# A nanobody against UPF0250 protein ENN01_01685

The nanobody covers a surface near the C-terminus of its target, the UPF0250 protein ENN01_01685 from Halothiobacillus: one face of a helix, the loop after it and the exposed edge of a β-strand. The structures here are computed, and every gain or loss reflects a prediction about the interface rather than a measured affinity.

Target sequence: MTHSLPTCPLEGSDRKKLLTFPCLFPVKIMGKATETFEAQIRALVHEHVPGLTEEDFVVRASAKGSYLAITVKFEAQSQEQLDALYMALTSHPDVEMCL

Starting nanobody: QVQLVESGGGLVQAGGSLRLSCAASGFTEIITSAHWYRQAPGKEREWVAAITTSSDSTHYADSVKGRFTISRDNAKNTVYLQMNSLKPEDTAVYYCNVFLRQENGFFKKYWGQGTQVTVSA

This is the structural model for those sequences.
């Protein structure tokens, strides 16, 4: 039998006043496929989420290869952690979309 | 078509105040995060302030801490930058940058065209 953390509510899907932590938070980042984009996004995520490995990231290129989609699910510990992560990601010049 | 419209710039004497607005027009999606940037002539664009939508957590560049306040009004899909105690060094074109929710569930980045702020000595 597999045990799992509850999934954090996605921003904008259901209205909630408070999140309950820890919870499993899925983040998806899409941006321009520069030579450094994947490494920079991995570094930003590692700065805010300790304990991740290479296996925790799923990286997919768009059909034409001009964009990358990076997905990681992680155990979110607090709202402050999520805010800091999203702040770093949305400040990146090559990030064009996030989920 | 989505457009961001900055307003509220202008000329002001040192020590004065201005309030900048950044409104999404033709758009009903919720802002996930918003940033203000500025660019002075001959300089690189620099980050000024940010607000997240999940907790209204705010962040500021050291050069503006205590003088500028970022806020948002979700009902109007508008982000504000209240600028107090303005200095000539604050003279720049101010740009807003927001991520807006698309029908597919993603938040996409949009830039405004900029609004000029000029602070006279």

Residues are numbered sequentially along each chain, without an antibody numbering scheme. At the start, the binder's CDR1 and CDR2 loops meet the target helix at D83, M87, T90 and S91. CDR3 lies along the target strand, with binder F107 and K109 forming backbone hydrogen bonds to target C98 and E96. All mutations are in the binder, and each trial is built on, and compared with, the best design so far.

Trial 1. T32D and T52S give a predicted gain. Neither does much directly: D32 in CDR1 grazes target R15 instead of E11, and S52 in CDR2 grazes target M87 instead of D83. The pose shifts, however. Binder S33, S54 and S55 lose hydrogen bonds to the helix, while binder H35 and framework Y37 gain them to the backbone of target T90 and S91. This reseating may explain the gain, and both mutations are kept.

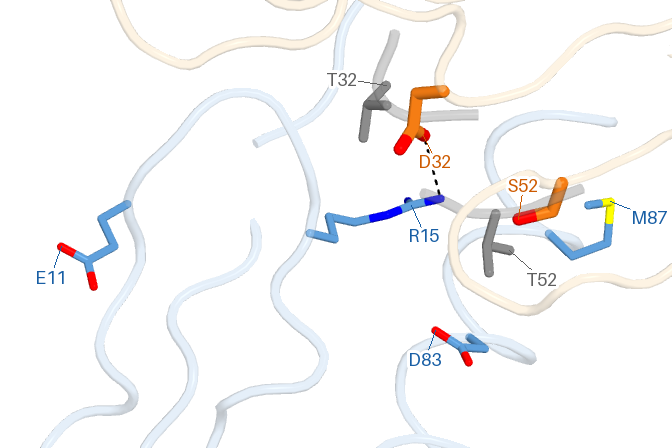
T32D and T52S with target E11, R15, D83 and M87, showing old side chains in gray, new ones in orange and target residues in blue. Dashes in these pictures mark polar contacts in a single prediction; the text follows the consensus of the predictions, so the two can differ.

Trial 2. With A50I, R101M and F106V, predicted affinity decreases sharply. No reliable pose emerges, so only the old contacts offer clues. Binder A50 sits against target M87, R101 against target S13, and F106 across target K28, M30 and M97 to L99. Valine is probably too small to cover that last patch.

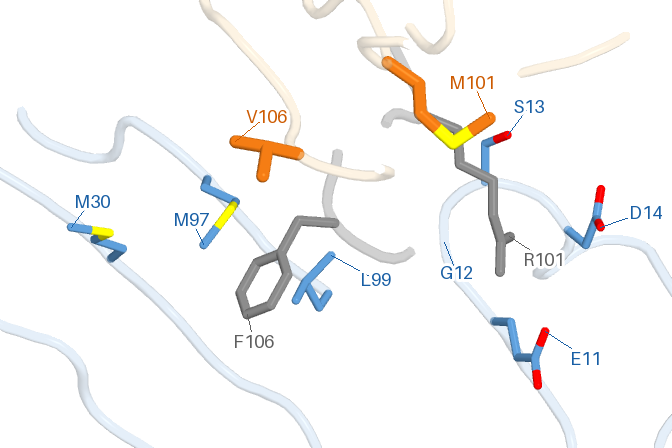
F106V and R101M with target residues including S13, M30, M97 and L99.

Trial 3. D32I, S55D, G105Y and F106Y bring a large predicted loss, with no trustworthy pose. Binder S55 rests on target D83, where another aspartate could be repelled. In CDR3, the tyrosines add bulk beside target L99 and a hydroxyl over a mostly nonpolar patch. Any of these could contribute.

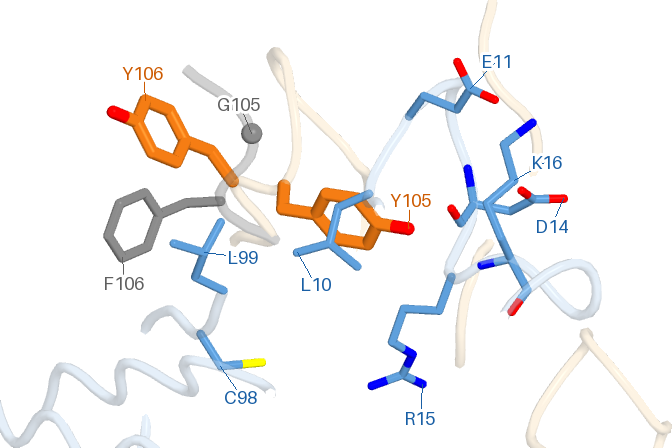
G105Y and F106Y, laid onto the earlier pose, with target residues including R15, C98 and L99.

Trial 4. Predicted affinity increases with S33I, F106W, F107L and K109R. Binder I33 packs against target T90, which serine only brushed, and W106 covers the same patch as phenylalanine with a larger ring. L107 gives up target R15 but keeps the backbone bond to C98. R109 hydrogen-bonds to the backbone of target T90, H92 and V95, where lysine reached H92, P93 and V95; its guanidinium suits the carbonyls exposed at a helix end. The credit cannot be divided, and all four are carried forward.

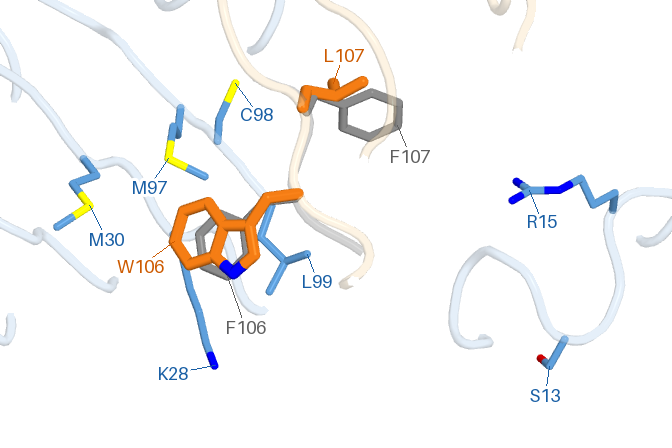
F106W and F107L with target residues including R15, K28, M30, M97 and C98.

Trial 5. S54E and S57T leave predicted affinity essentially unchanged. Binder position 54 has no lasting contact with either side chain, and the new contact between T57 and target M87 brings no evident benefit. The pair is not kept.

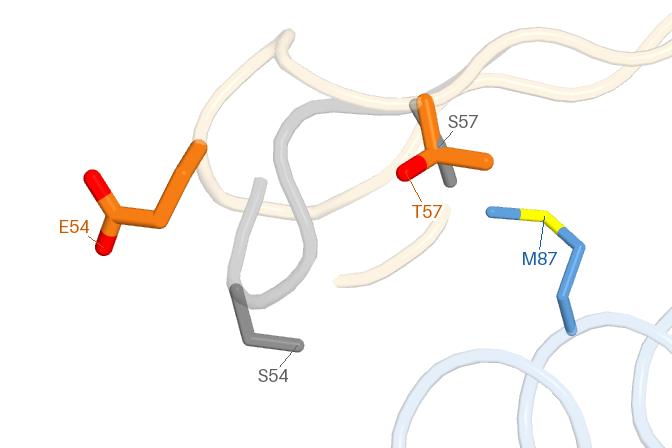
S54E and S57T with target M87, the old binder laid onto the new pose.

Trial 6. T53W, S54E and N104D produce a predicted gain. Position 53 stays clear of the target, while the previously unengaged positions 54 and 104 now graze it, E54 at target R15 and K17 and D104 at target L99. Elsewhere, binder I33 adds packing on target M87, and Y37 gains a bond to the target T90 backbone and packing on P93. Since S54E brought no gain in trial 5, the effect may be an indirect settling onto the helix. All three join the best design so far.

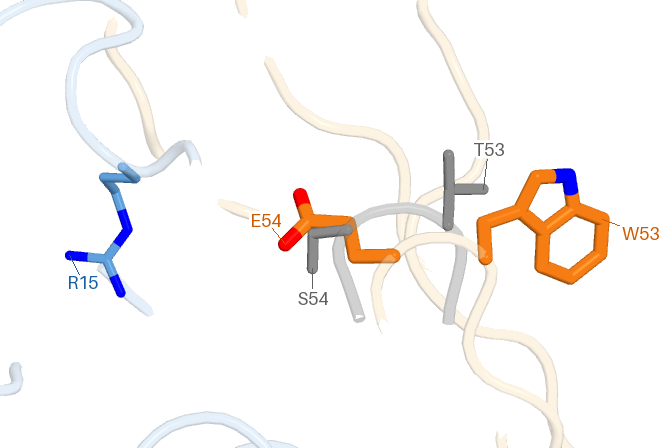
S54E and T53W with target R15.

Trial 7. H35N, R101H and R109L cause a large predicted loss. The complex cannot be modelled with confidence, but the old contacts are suggestive. Binder H35 hydrogen-bonds to target T90 and packs on S91, which the smaller asparagine may not manage. Leucine cannot donate the side-chain hydrogen bonds of R109.

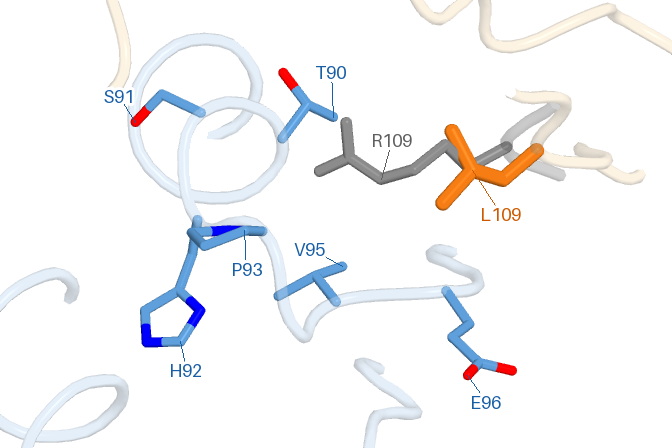
R109L, laid onto the earlier pose, with target T90 to P93, V95 and E96.

Trial 8. Predicted affinity falls steeply with S52T, F99I, E103S and G105H, and the pose is uncertain. Of the replaced binder residues, only F99 makes a firm contact, on target T90. Losing its ring may matter, as may replacing the flexible G105 close to target G12, C98 and L99.

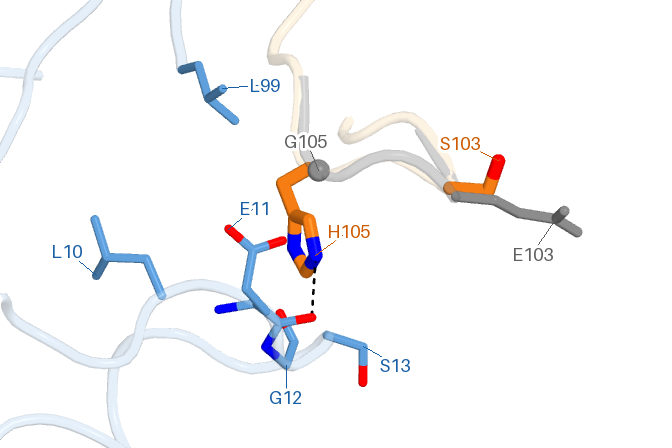
G105H and E103S with target L10 to S13 and L99.

Trial 9. For H59F, F99W, D104V and R109Y, the result is a large predicted loss without a dependable pose. Binder H59 and F99 pack on target M87 and T90, and different rings may fit poorly there. Tyrosine is also unlikely to reproduce arginine's bonds to the target backbone.

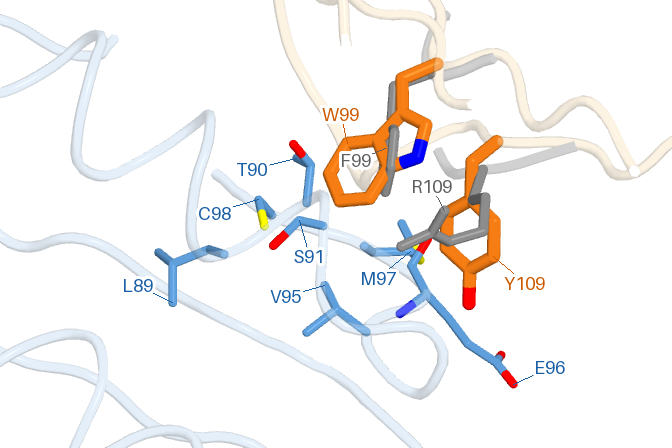
R109Y and F99W, laid onto the earlier pose, with target residues including T90, V95 and E96.

Trial 10. I33S, S52D and S55D lower predicted affinity greatly. With no credible pose, the explanation is tentative: serine removes the nonpolar bulk that binder I33 places on target M87 and T90, and the aspartates bring negative charge toward target D83.

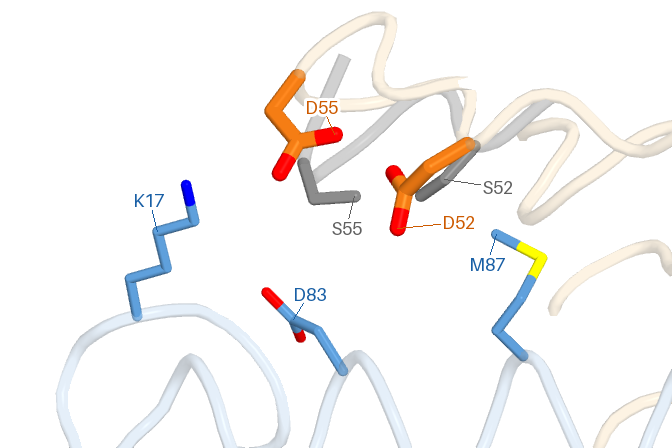
S55D and S52D, laid onto the earlier pose, with target K17, D83 and M87.

Trial 11. A large predicted loss follows S55R, H59S and R101W. Binder R55 forms a salt bridge with target D83, and W101 keeps the packing on target R15 while removing a like-charge pairing. Both look helpful on paper. The visible cost is that S59 only skims target M87, where histidine packed, although the contacts do not fully explain so large a drop.

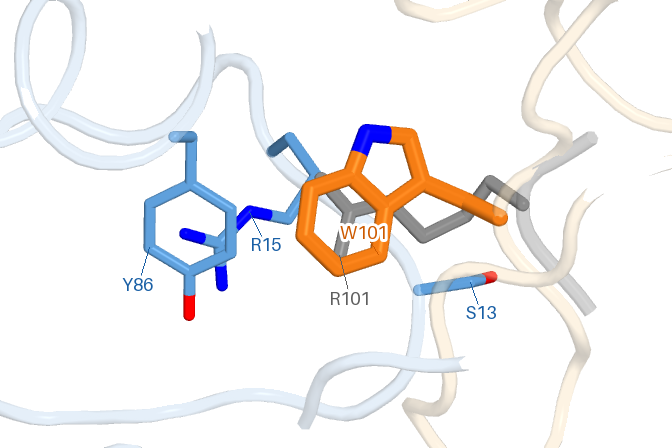
R101W with target S13, R15 and Y86.

Trial 12. G105W and W106M decrease predicted affinity substantially. Binder W105 finds new packing on target L10, R15 and L19, but M106 holds only target M97 and L99, losing K28 and C98. A broad ring on the strand may be worth more than new contacts beside it, or tryptophan may strain the loop where glycine was.

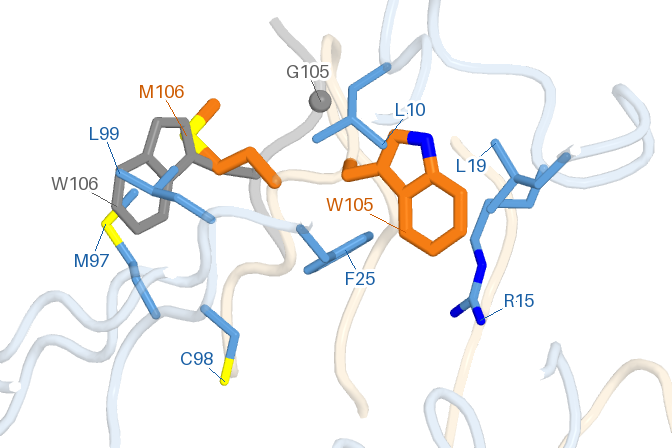
G105W and W106M with target residues including L10, R15, L19, M97 and L99.

Trial 13. I33V, S52M, W106G and R109V give a large predicted loss. Binder M52 gains packing on target M87 as V33 loses it, and G106 leaves the strand patch almost bare. V109 retains the backbone bond to target E96 but none of the bonds to T90, H92 and V95. Backbone pairing alone appears insufficient.

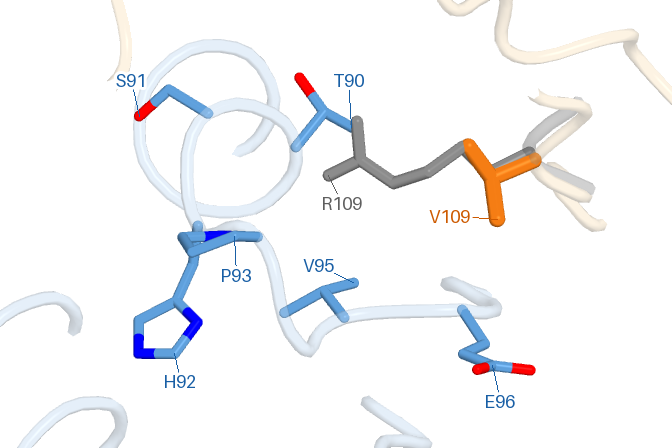
R109V with target T90 to P93, V95 and E96.

Trial 14. With A50M, R101Y, W106F and R109G, predicted affinity drops sharply and no convincing pose remains. Phenylalanine served at binder position 106 in earlier designs, so the other mutations are likelier causes. Glycine removes the R109 side chain altogether, and methionine may crowd target M87.

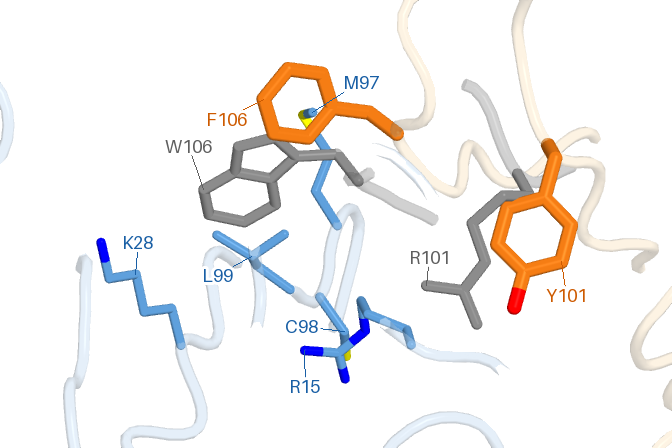
W106F and R101Y, laid onto the earlier pose, with target R15, K28 and M97 to L99.

Trial 15. I33Y, I51S, S52E and L107Y lead to a predicted loss. Binder Y33 adds a hydrogen bond to target K16 and packing on Y86, while Y107 trades packing on target Y86 for C98. Against those additions, E52 puts a negative charge near target D83, and binder Y37 loses its bond to the target T90 backbone. These costs may outweigh the new contacts.

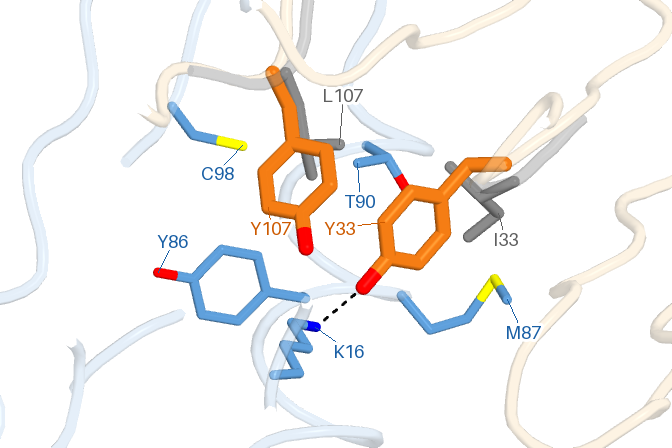
L107Y and I33Y with target K16, Y86, M87, T90 and C98.

Trial 16. R101I and R109E yield a large predicted loss and no reliable pose. Glutamate at binder position 109 would face target backbone carbonyls and E96, a poor setting for an acid. R101I cannot be cleared, though: despite its like charge beside target R15, every trial replacing R101 shows a predicted loss.

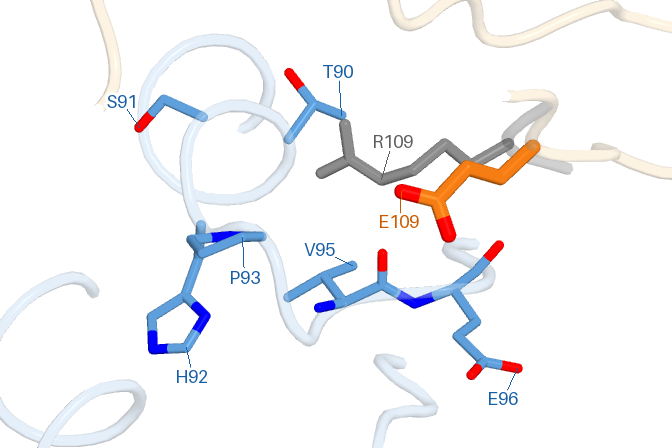
R109E, laid onto the earlier pose, with target T90 to P93, V95 and E96.

Trial 17. S52R, S57T and L100I make no appreciable difference to predicted affinity. Binder R52 swaps a glancing contact with target M87 for a salt bridge to D83, while T57 and I100 alter little. As in trial 11, pairing with D83 brings no net gain, perhaps because water competes for these charges. The mutations are not kept.

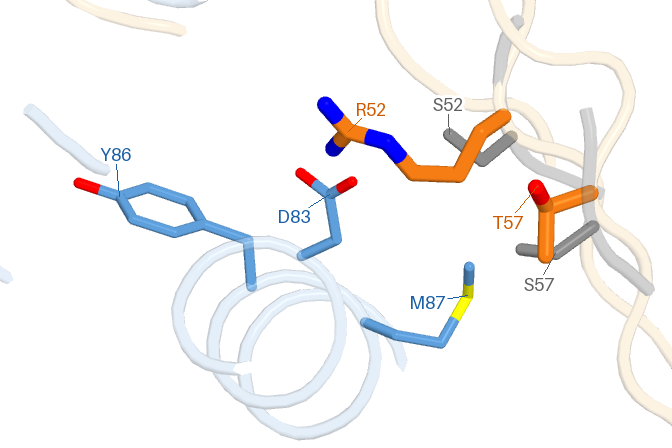
S52R and S57T with target D83, Y86 and M87.

Trial 18. H59Y, L107M, K108V and R109I result in a large predicted loss. The first three preserve their packing on target M87, Y86 and M97, respectively. Binder I109 keeps the backbone bond to target E96 but loses arginine's other hydrogen bonds, and binder Y37 loses its bond to target T90. Position 109 is thus the leading suspect, although no trial changes it alone.

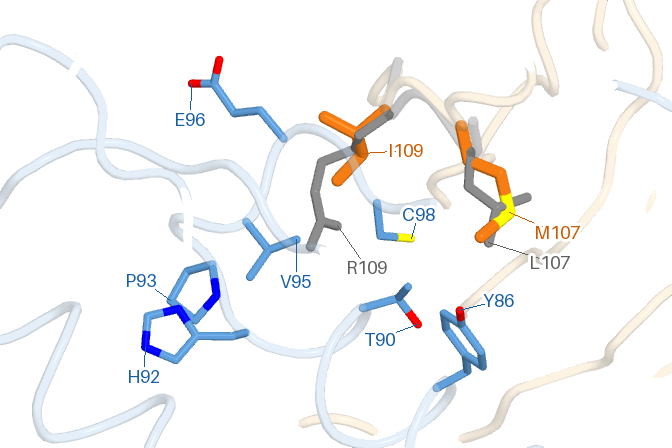
R109I and L107M with target residues including Y86, T90, H92, V95 and C98.

The best design overall comes from trial 6 and carries T32D, S33I, T52S, T53W, S54E, N104D, F106W, F107L and K109R. It shows a large predicted gain over the start, and its interface is modelled with moderate confidence.

Final nanobody: QVQLVESGGGLVQAGGSLRLSCAASGFTEIIDIAHWYRQAPGKEREWVAAISWESDSTHYADSVKGRFTISRDNAKNTVYLQMNSLKPEDTAVYYCNVFLRQEDGWLKRYWGQGTQVTVSA

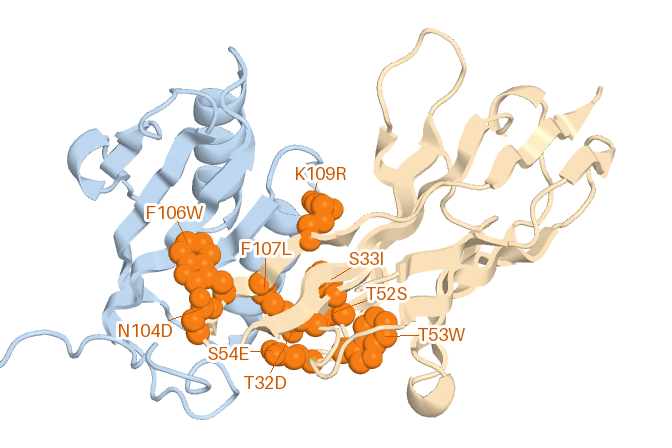
The final complex, with the target in pale blue, the binder in pale orange and side chains that differ from the start as orange spheres.

For this target, the predictions favor a CDR3 whose backbone pairs with the strand edge, through binder positions 107 and 109 against target C98 and E96. They favor a broad aromatic side chain at binder 106, tryptophan or phenylalanine, over target K28 and M97 to L99. Binder 109 is best served by a long, positive hydrogen-bond donor, arginine in the best design, reaching the target backbone at the helix end. On the helix, binder I33, A50, H59 and F99 supply packing on target M87 and T90, while binder H35 and Y37 supply hydrogen bonds around target T90 and S91.

The predictions argue against shrinking binder 106, placing uncharged or acidic residues at 109, and adding acids at 52 or 55 near target D83; salt bridges to D83 show no net benefit either. They also favor leaving binder R101 and G105 alone. Because every trial combines mutations, each of these preferences remains an inference.